Changes to a minibinder against a PemK/MazF family toxin

The target is a type II toxin-antitoxin system PemK/MazF family toxin from Methylocystaceae.

Target sequence: MTRYAPGDVVVVPFPYSDRFAEKRRPALVVSNDEVMSAGFLWLVMITTAQNSGMEQDIIIEDLSAAGLSRPSIVRPVKIANVEPSRIVRRAGRLGAEQAEAVFAAVRSFIGRDRPKPRKGAS

Starting binder: MSEKDKEAIRKYKEIIKKNPKLAYQVNNYKMVDYLYDKGIITEEEAEVFEKILDILLKYLGMN

A model of the two together, with the target as the first chain:
Amino acid sequence: MTRYAPGDVVVVPFPYSDRFAEKRRPALVVSNDEVMSAGFLWLVMITTAQNSGMEQDIIIEDLSAAGLSRPSIVRPVKIANVEPSRIVRRAGRLGAEQAEAVFAAVRSFIGRDRPKPRKGAS
Amino acid sequence: MSEKDKEAIRKYKEIIKKNPKLAYQVNNYKMVDYLYDKGIITEEEAEVFEKILDILLKYLGMN
Repeated sequence: MTRYAPGDVVVVPFPYSDRFAEKRRPALVVSNDEVMSAGFLWLVMITTAQNSGMEQDIIIEDLSAAGLSRPSIVRPVKIANVEPSRIVRRAGRLGAEQAEAVFAAVRSFIGRDRPKPRKGAS
Repeated sequence: MSEKDKEAIRKYKEIIKKNPKLAYQVNNYKMVDYLYDKGIITEEEAEVFEKILDILLKYLGMN
């Protein structure tokens, strides 16, 4: 099984489905190897810069290193969870500084709304 | 990774097998609340999803 690391740019089927004709989109791996070893990945979706307009979007600086040919952004609010077997291929990597900015944005987005535990959970 | 975290991941995978679109919908704690309030997921499933988001926060990025 191919292993993926945080900062890797991968190609994944989208929407998430088992249908043969599903479209493929780039995404950034944001989860570490322990999650990968448990058979799971978190991804943040990448889209073209034409769709930009959200303040949290991160414009990809080094497209060649990321394996991309069009102006593209990482959108931290677009998180997806997939099994590693769903990944079509690794296209490249995001630069370390930009990858860390995405990780921070994801932490902020998720952590901001962490609720109290529900009554009755055992 | 603790055994509790691993068990939560196993449970999550079973939930996603039954309803794969949830893997794209469960992206923050507010969405978990929404899905529970709408009756789309059970209370037990909501607890699993909240644990999964906790795990993401714990294991995000480089070590």

All structures and binding outcomes here are computed predictions, not experimental measurements.

Round 1. P20G+V32I+E43Q+I52M. Binder P20 rests on target Y16 and I52 on target W42, while V32 and E43 only graze the target's tail around R118. Relative to the running best, here the starting design, the variant is predicted to bind about the same. G20 has no steady contact, M52 still meets W42, and I32 and Q43 remain peripheral. Binder L53 also reaches W42, which may offset the loss at Y16. The changes are not kept.

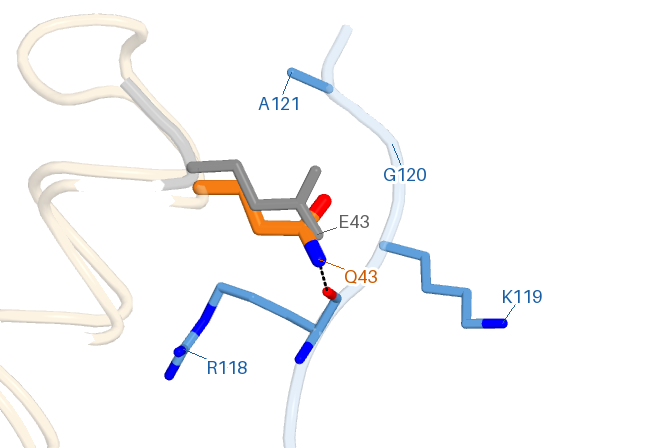
E43Q beside target R118, K119, G120 and A121, with the old side chain gray, the new one orange and target residues blue. These views use one predicted model apiece and draw its polar contacts as dashes; a bond that most other predictions lack is treated as absent in the text.

Round 2. D33A. Binder D33, in helix 3, forms a salt bridge with target R118. Swapped into the running best, the change severely impairs predicted binding. No reliable bound arrangement emerges. Alanine cannot pair with arginine, so the bridge plausibly helps hold this design in place.

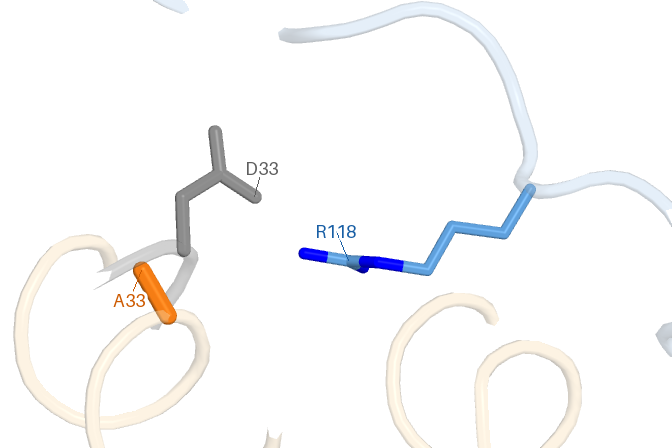
D33A, overlaid on the earlier pose, near target R118.

Round 3. Y24M+N28I+Y29F+L60D. Binder Y24 lies against target F14, Y16 and A80, N28 against F109, Y29 against I110 and D113 to P115, and L60 among V30, F103, V106 and R107. For this entry, predicted binding deteriorates sharply. The binder's placement becomes uncertain. Putting a charged aspartate in the largely hydrophobic site of L60 is a likely cost, though no change is isolated.

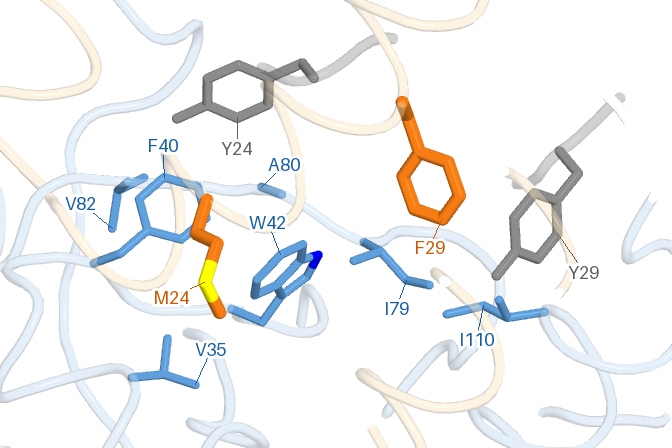
Y29F and Y24M, overlaid on the earlier pose, with target F40, W42, I79, A80 and I110.

Round 4. Y36W+A46W+E50Y+M62Y. Binder Y36 and A46 skim target R118, E50 forms a salt bridge with it, and M62 touches target P6. The variant shows better predicted binding and becomes the running best. W36 now meets target K119, W46 lies on P117, Y50 on R114, and Y62 spans P6, E100 and F103. Broad rings can cover proline and the aliphatic stems of charged residues, which may outweigh the lost bridge. The credit belongs to the set.

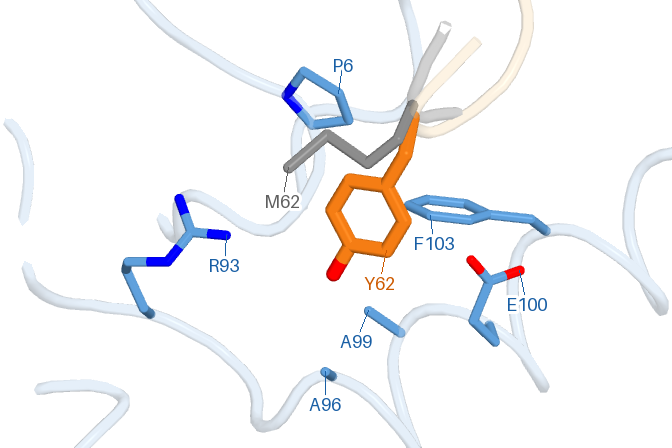
M62Y with target P6, E100, F103 and their neighbors.

Round 5. M1K+N28S+D33M+D54N. Binder M1 touches target E34 and V35, and N28 touches F109 and I110. D33 now only grazes target P115, while D54 pairs with R114. Relative to the running best, the variant is predicted to bind much worse. It has no dependable pose. Neutralizing D54 removes a charge pair and the shorter S28 may cover less surface, but their effects cannot be separated from the others.

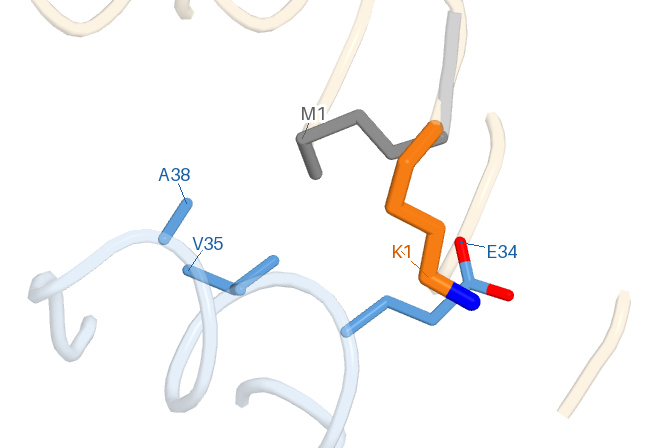
M1K, overlaid on the earlier pose, near target E34, V35 and A38.

Round 6. Y24N+Y29A+D54E+L57I. Binder Y24 contacts target F14 and A80, Y29 contacts I110 and R114, D54 pairs with R114, and L57 lies on R107 and I110. Swapped into the running best, the changes greatly weaken predicted binding. No trustworthy complex results. Losing both aromatic rings plausibly strips away too much packing, though the subtler changes could also contribute.

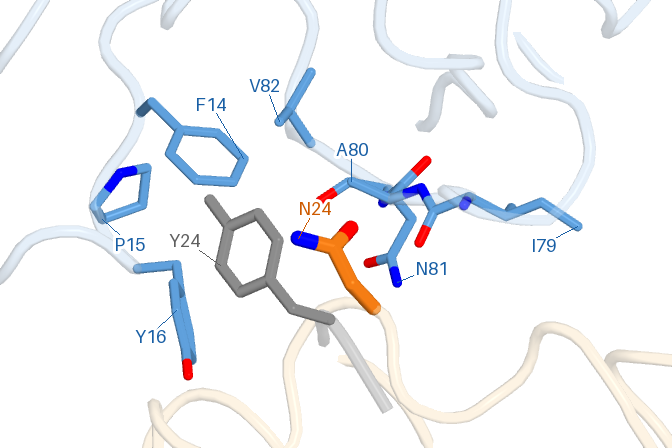
Y24N, overlaid on the earlier pose, near target F14, Y16, I79 and A80.

Round 7. A23V. Binder A23, in helix 2, hydrogen-bonds to target N81 through its backbone. For this entry, predicted binding improves greatly, and it becomes the running best. V23 packs against target Y16, suggesting that its extra methyl groups supply nonpolar surface that alanine lacks. Binder helix 1 also shifts its contacts: K6 reaches target A38, Y12 trades F40 for W42, and K13 bonds to the N81 backbone.

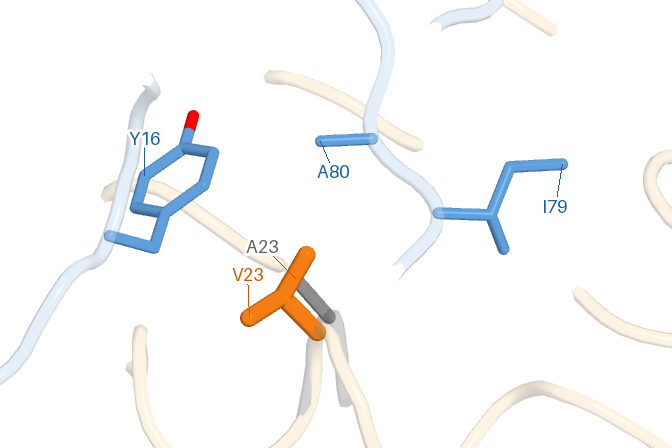
A23V with target Y16, I79 and A80, the old binder overlaid on the new pose.

Round 8. K30T. Binder K30, in helix 3, makes only glancing contact with target R114. The variant shows much poorer predicted binding. Its pose is unresolved, which so marginal a contact does not explain. One possibility is that beta-branched threonine unsettles the helix next to binder Y29.

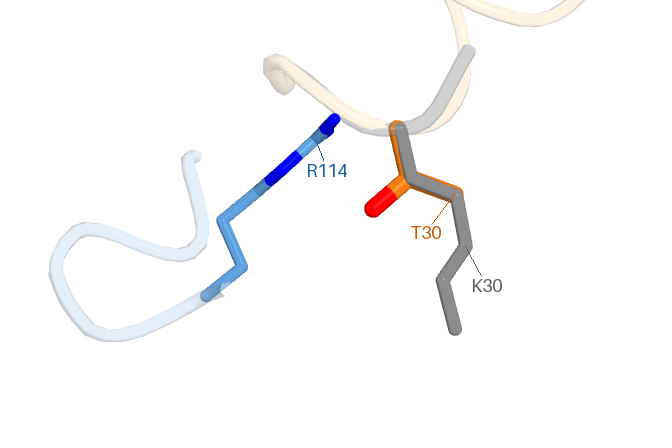
K30T, overlaid on the earlier pose, beside target R114.

Round 9. M1L+Y24F+L57F+N63D. Binder M1 touches target V35 and A38. Y24 contacts target F14, Y16 and K78 and bonds to the P15 backbone, L57 lies on R107, I110 and R112, and the N63 backbone bonds to N32. Relative to the running best, the variant is expected to bind far worse. No convincing placement is found. F24 lacks the hydrogen-bonding hydroxyl and F57 may crowd its site, but neither is tested alone.

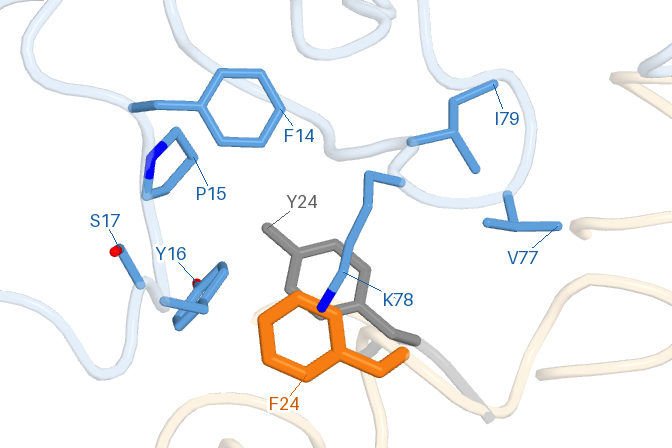
Y24F, overlaid on the earlier pose, near target F14, P15, Y16 and K78.

Round 10. K13H. Binder K13, in helix 1, touches target F40, hydrogen-bonds to N81 and forms a salt bridge with E83. Swapped into the running best, the change boosts predicted binding and is carried forward. H13 gives up the bridge but packs on both F40 and N81, still bonding to the latter. A compact polar ring seems to suit this mixed surface better than flexible lysine. Binder I9 and I55 take over contact with target W42 from Y12 and I52.

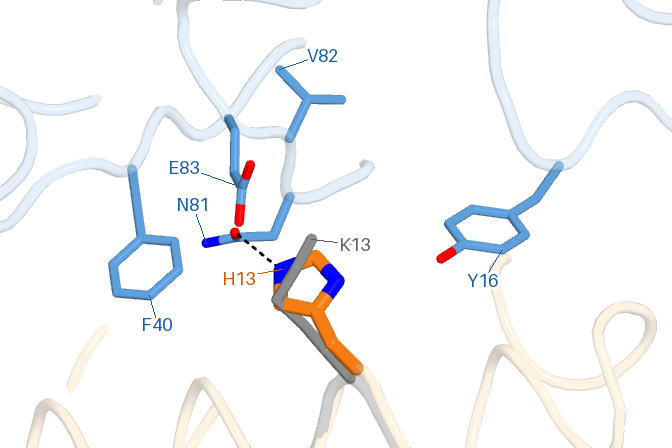
K13H with target Y16, F40, N81, V82 and E83.

Round 11. Y62A. Binder Y62, in the C-terminal loop, covers target P6, E100 and F103. For this entry, predicted binding deteriorates. A62 only brushes P6 and F103, presumably because a methyl group cannot span the patch. This isolates a contribution from one of the round 4 residues.

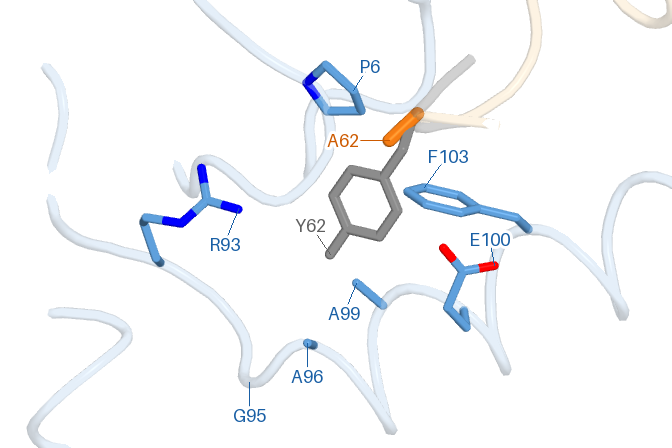
Y62A with target P6, E100, F103 and their neighbors.

Round 12. I16V+D33E+Y50N+Y62M. Binder I16 rests on target Y16, D33 grazes P115 and K116, Y50 lies along R114, and Y62 covers P6, E100 and F103. The variant shows much poorer predicted binding. V16 has no steady partner, while E33, N50 and M62 only skim target R118, P115 and P6, respectively. Packing thins at several sites together, which likely adds up.

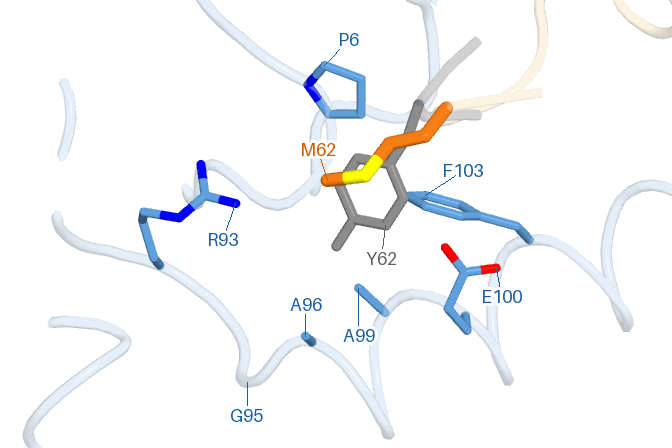
Y62M with target P6, E100, F103 and their neighbors.

Round 13. Y62L. Binder Y62 bridges target P6 and the helix carrying E100 and F103. Relative to the running best, the variant is predicted to bind much worse. L62 retains only P6, suggesting that the site needs the reach and flat shape of a ring beyond hydrophobicity alone. The contacts do not explain why leucine fares worse than alanine.

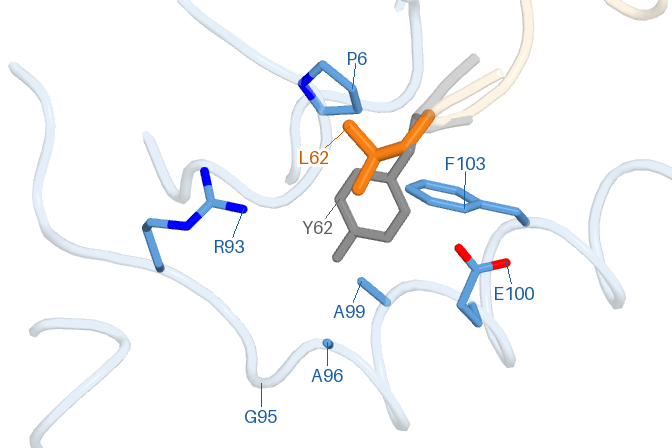
Y62L with target P6, E100, F103 and their neighbors.

Round 14. P20F. Binder P20, in helix 2, sits against target Y16. Swapped into the running best, the change strongly impairs predicted binding. F20 still touches Y16, but binder I9 loses target W42 and H13 stops packing on N81. The bulky ring may displace helix 1. Since glycine was tolerated within the round 1 set, excess size seems a likelier cause than losing proline.

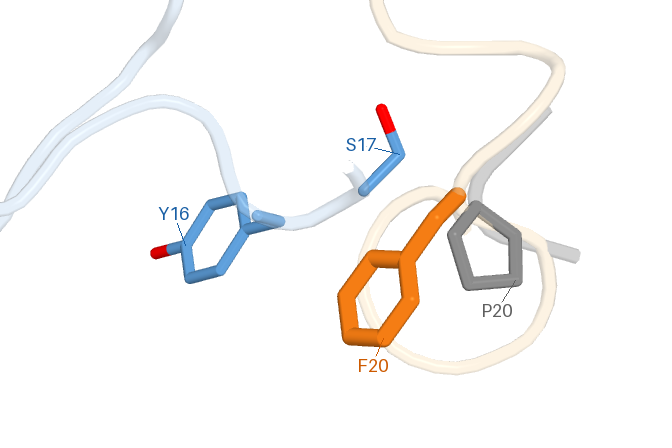
P20F beside target Y16 and S17.

Round 15. L60E. Binder L60, just past helix 4, nestles among target V30, F103, V106 and R107. For this entry, predicted binding deteriorates steeply. The model cannot place the binder reliably. Burying a carboxylate among nonpolar side chains is probably too costly even with R107 nearby, consistent with the round 3 set containing L60D.

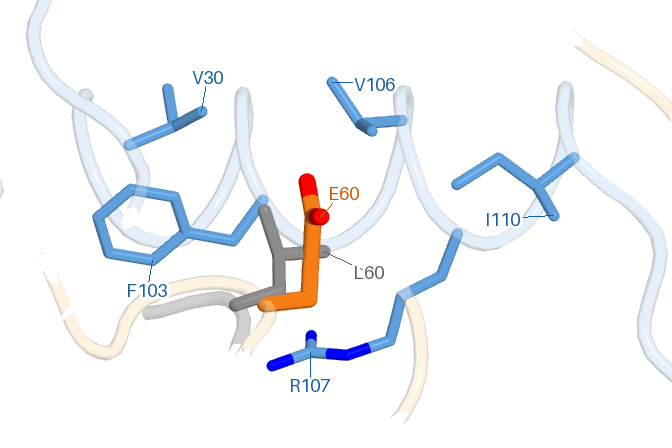
L60E, overlaid on the earlier pose, among target V30, F103, V106, R107 and I110.

Round 16. I16A. Binder I16, in helix 1, leans on target Y16. The variant shows far poorer predicted binding. A16 makes no lasting contact, and binder I9 and I55 both leave target W42, although I52 returns to it. Valine also lost Y16 in round 12, so the full length of isoleucine seems necessary to reach the ring.

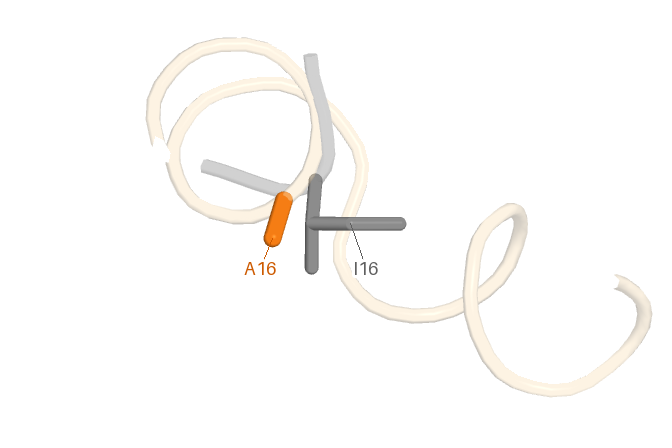
I16A, with the old binder overlaid on the new pose and no target residue close enough to draw.

Round 17. Y29F. Binder Y29, in helix 3, packs against target I110 and R114 and forms a backbone hydrogen bond with I110. Relative to the running best, the variant is predicted to bind worse. F29 keeps all these contacts, so they leave the result unexplained. The hydroxyl is the only chemical difference and appears to matter.

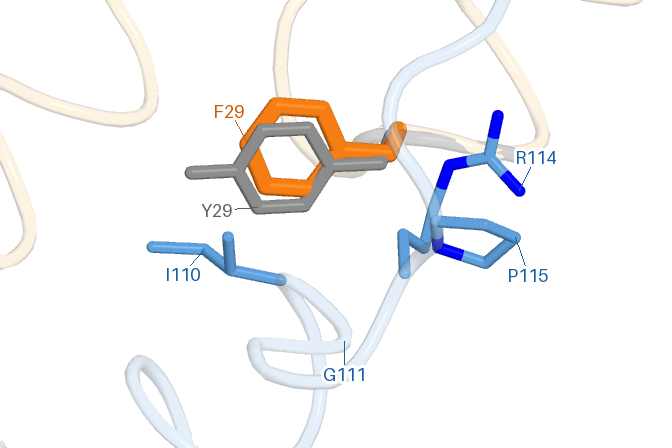
Y29F with target I110, G111, R114 and P115.

Round 18. Y24I. Binder Y24, in helix 2, now lies against target K78 and I79. Swapped into the running best, the change heavily impairs predicted binding. I24 merely grazes target V77, probably because a short, branched side chain cannot cover the same surface. Every earlier set that replaced this tyrosine also fared poorly.

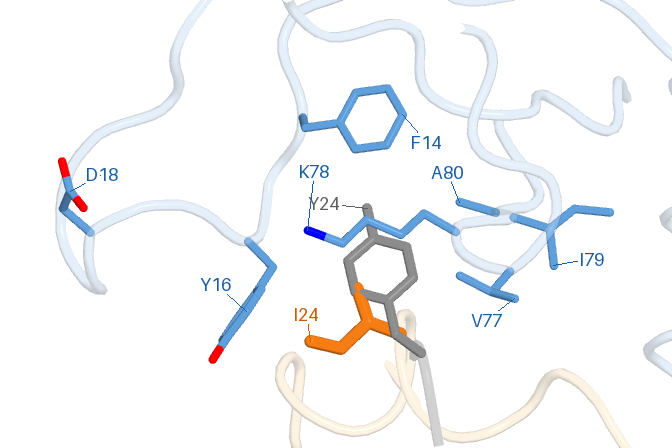
Y24I with target F14, Y16, V77, K78, I79 and A80.

The best design overall comes from round 10 and carries K13H+A23V+Y36W+A46W+E50Y+M62Y. It is predicted to bind far better than the start, with a confidently modelled interface.

Final binder: MSEKDKEAIRKYHEIIKKNPKLVYQVNNYKMVDYLWDKGIITEEEWEVFYKILDILLKYLGYN

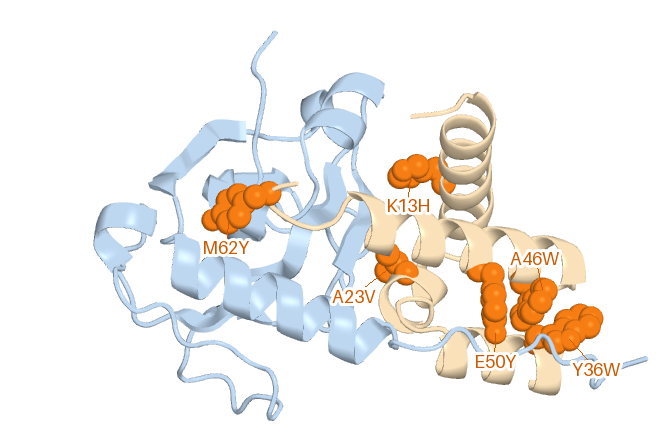
The whole final complex, with the target pale blue, the binder pale orange and side chains that differ from the start as orange spheres.

The predictions favor close nonpolar packing around target Y16, from isoleucine at binder 16, valine at 23 and a small residue such as proline at 20. They favor histidine at binder 13 against target F40 and N81, and leucine at 60 among target V30, F103 and V106. Tyrosine is preferred at binder 24 against target K78 and I79, at 29 against I110 and R114, and at 62 across P6, E100 and F103.

Along the target's basic tail, the models favor binder W36, W46 and Y50, with D54 paired to target R114, though these were only tested in combinations. Binder I9, I55 and L56 cover target W42 but were never varied.

The predictions disfavor acidic residues at binder 60, bulk at 20, shorter side chains at 16, and replacing the tyrosines at 24, 29 or 62. They also disfavor threonine at 30, despite its marginal contact, and alanine at 33, at least where D33 pairs with target R118.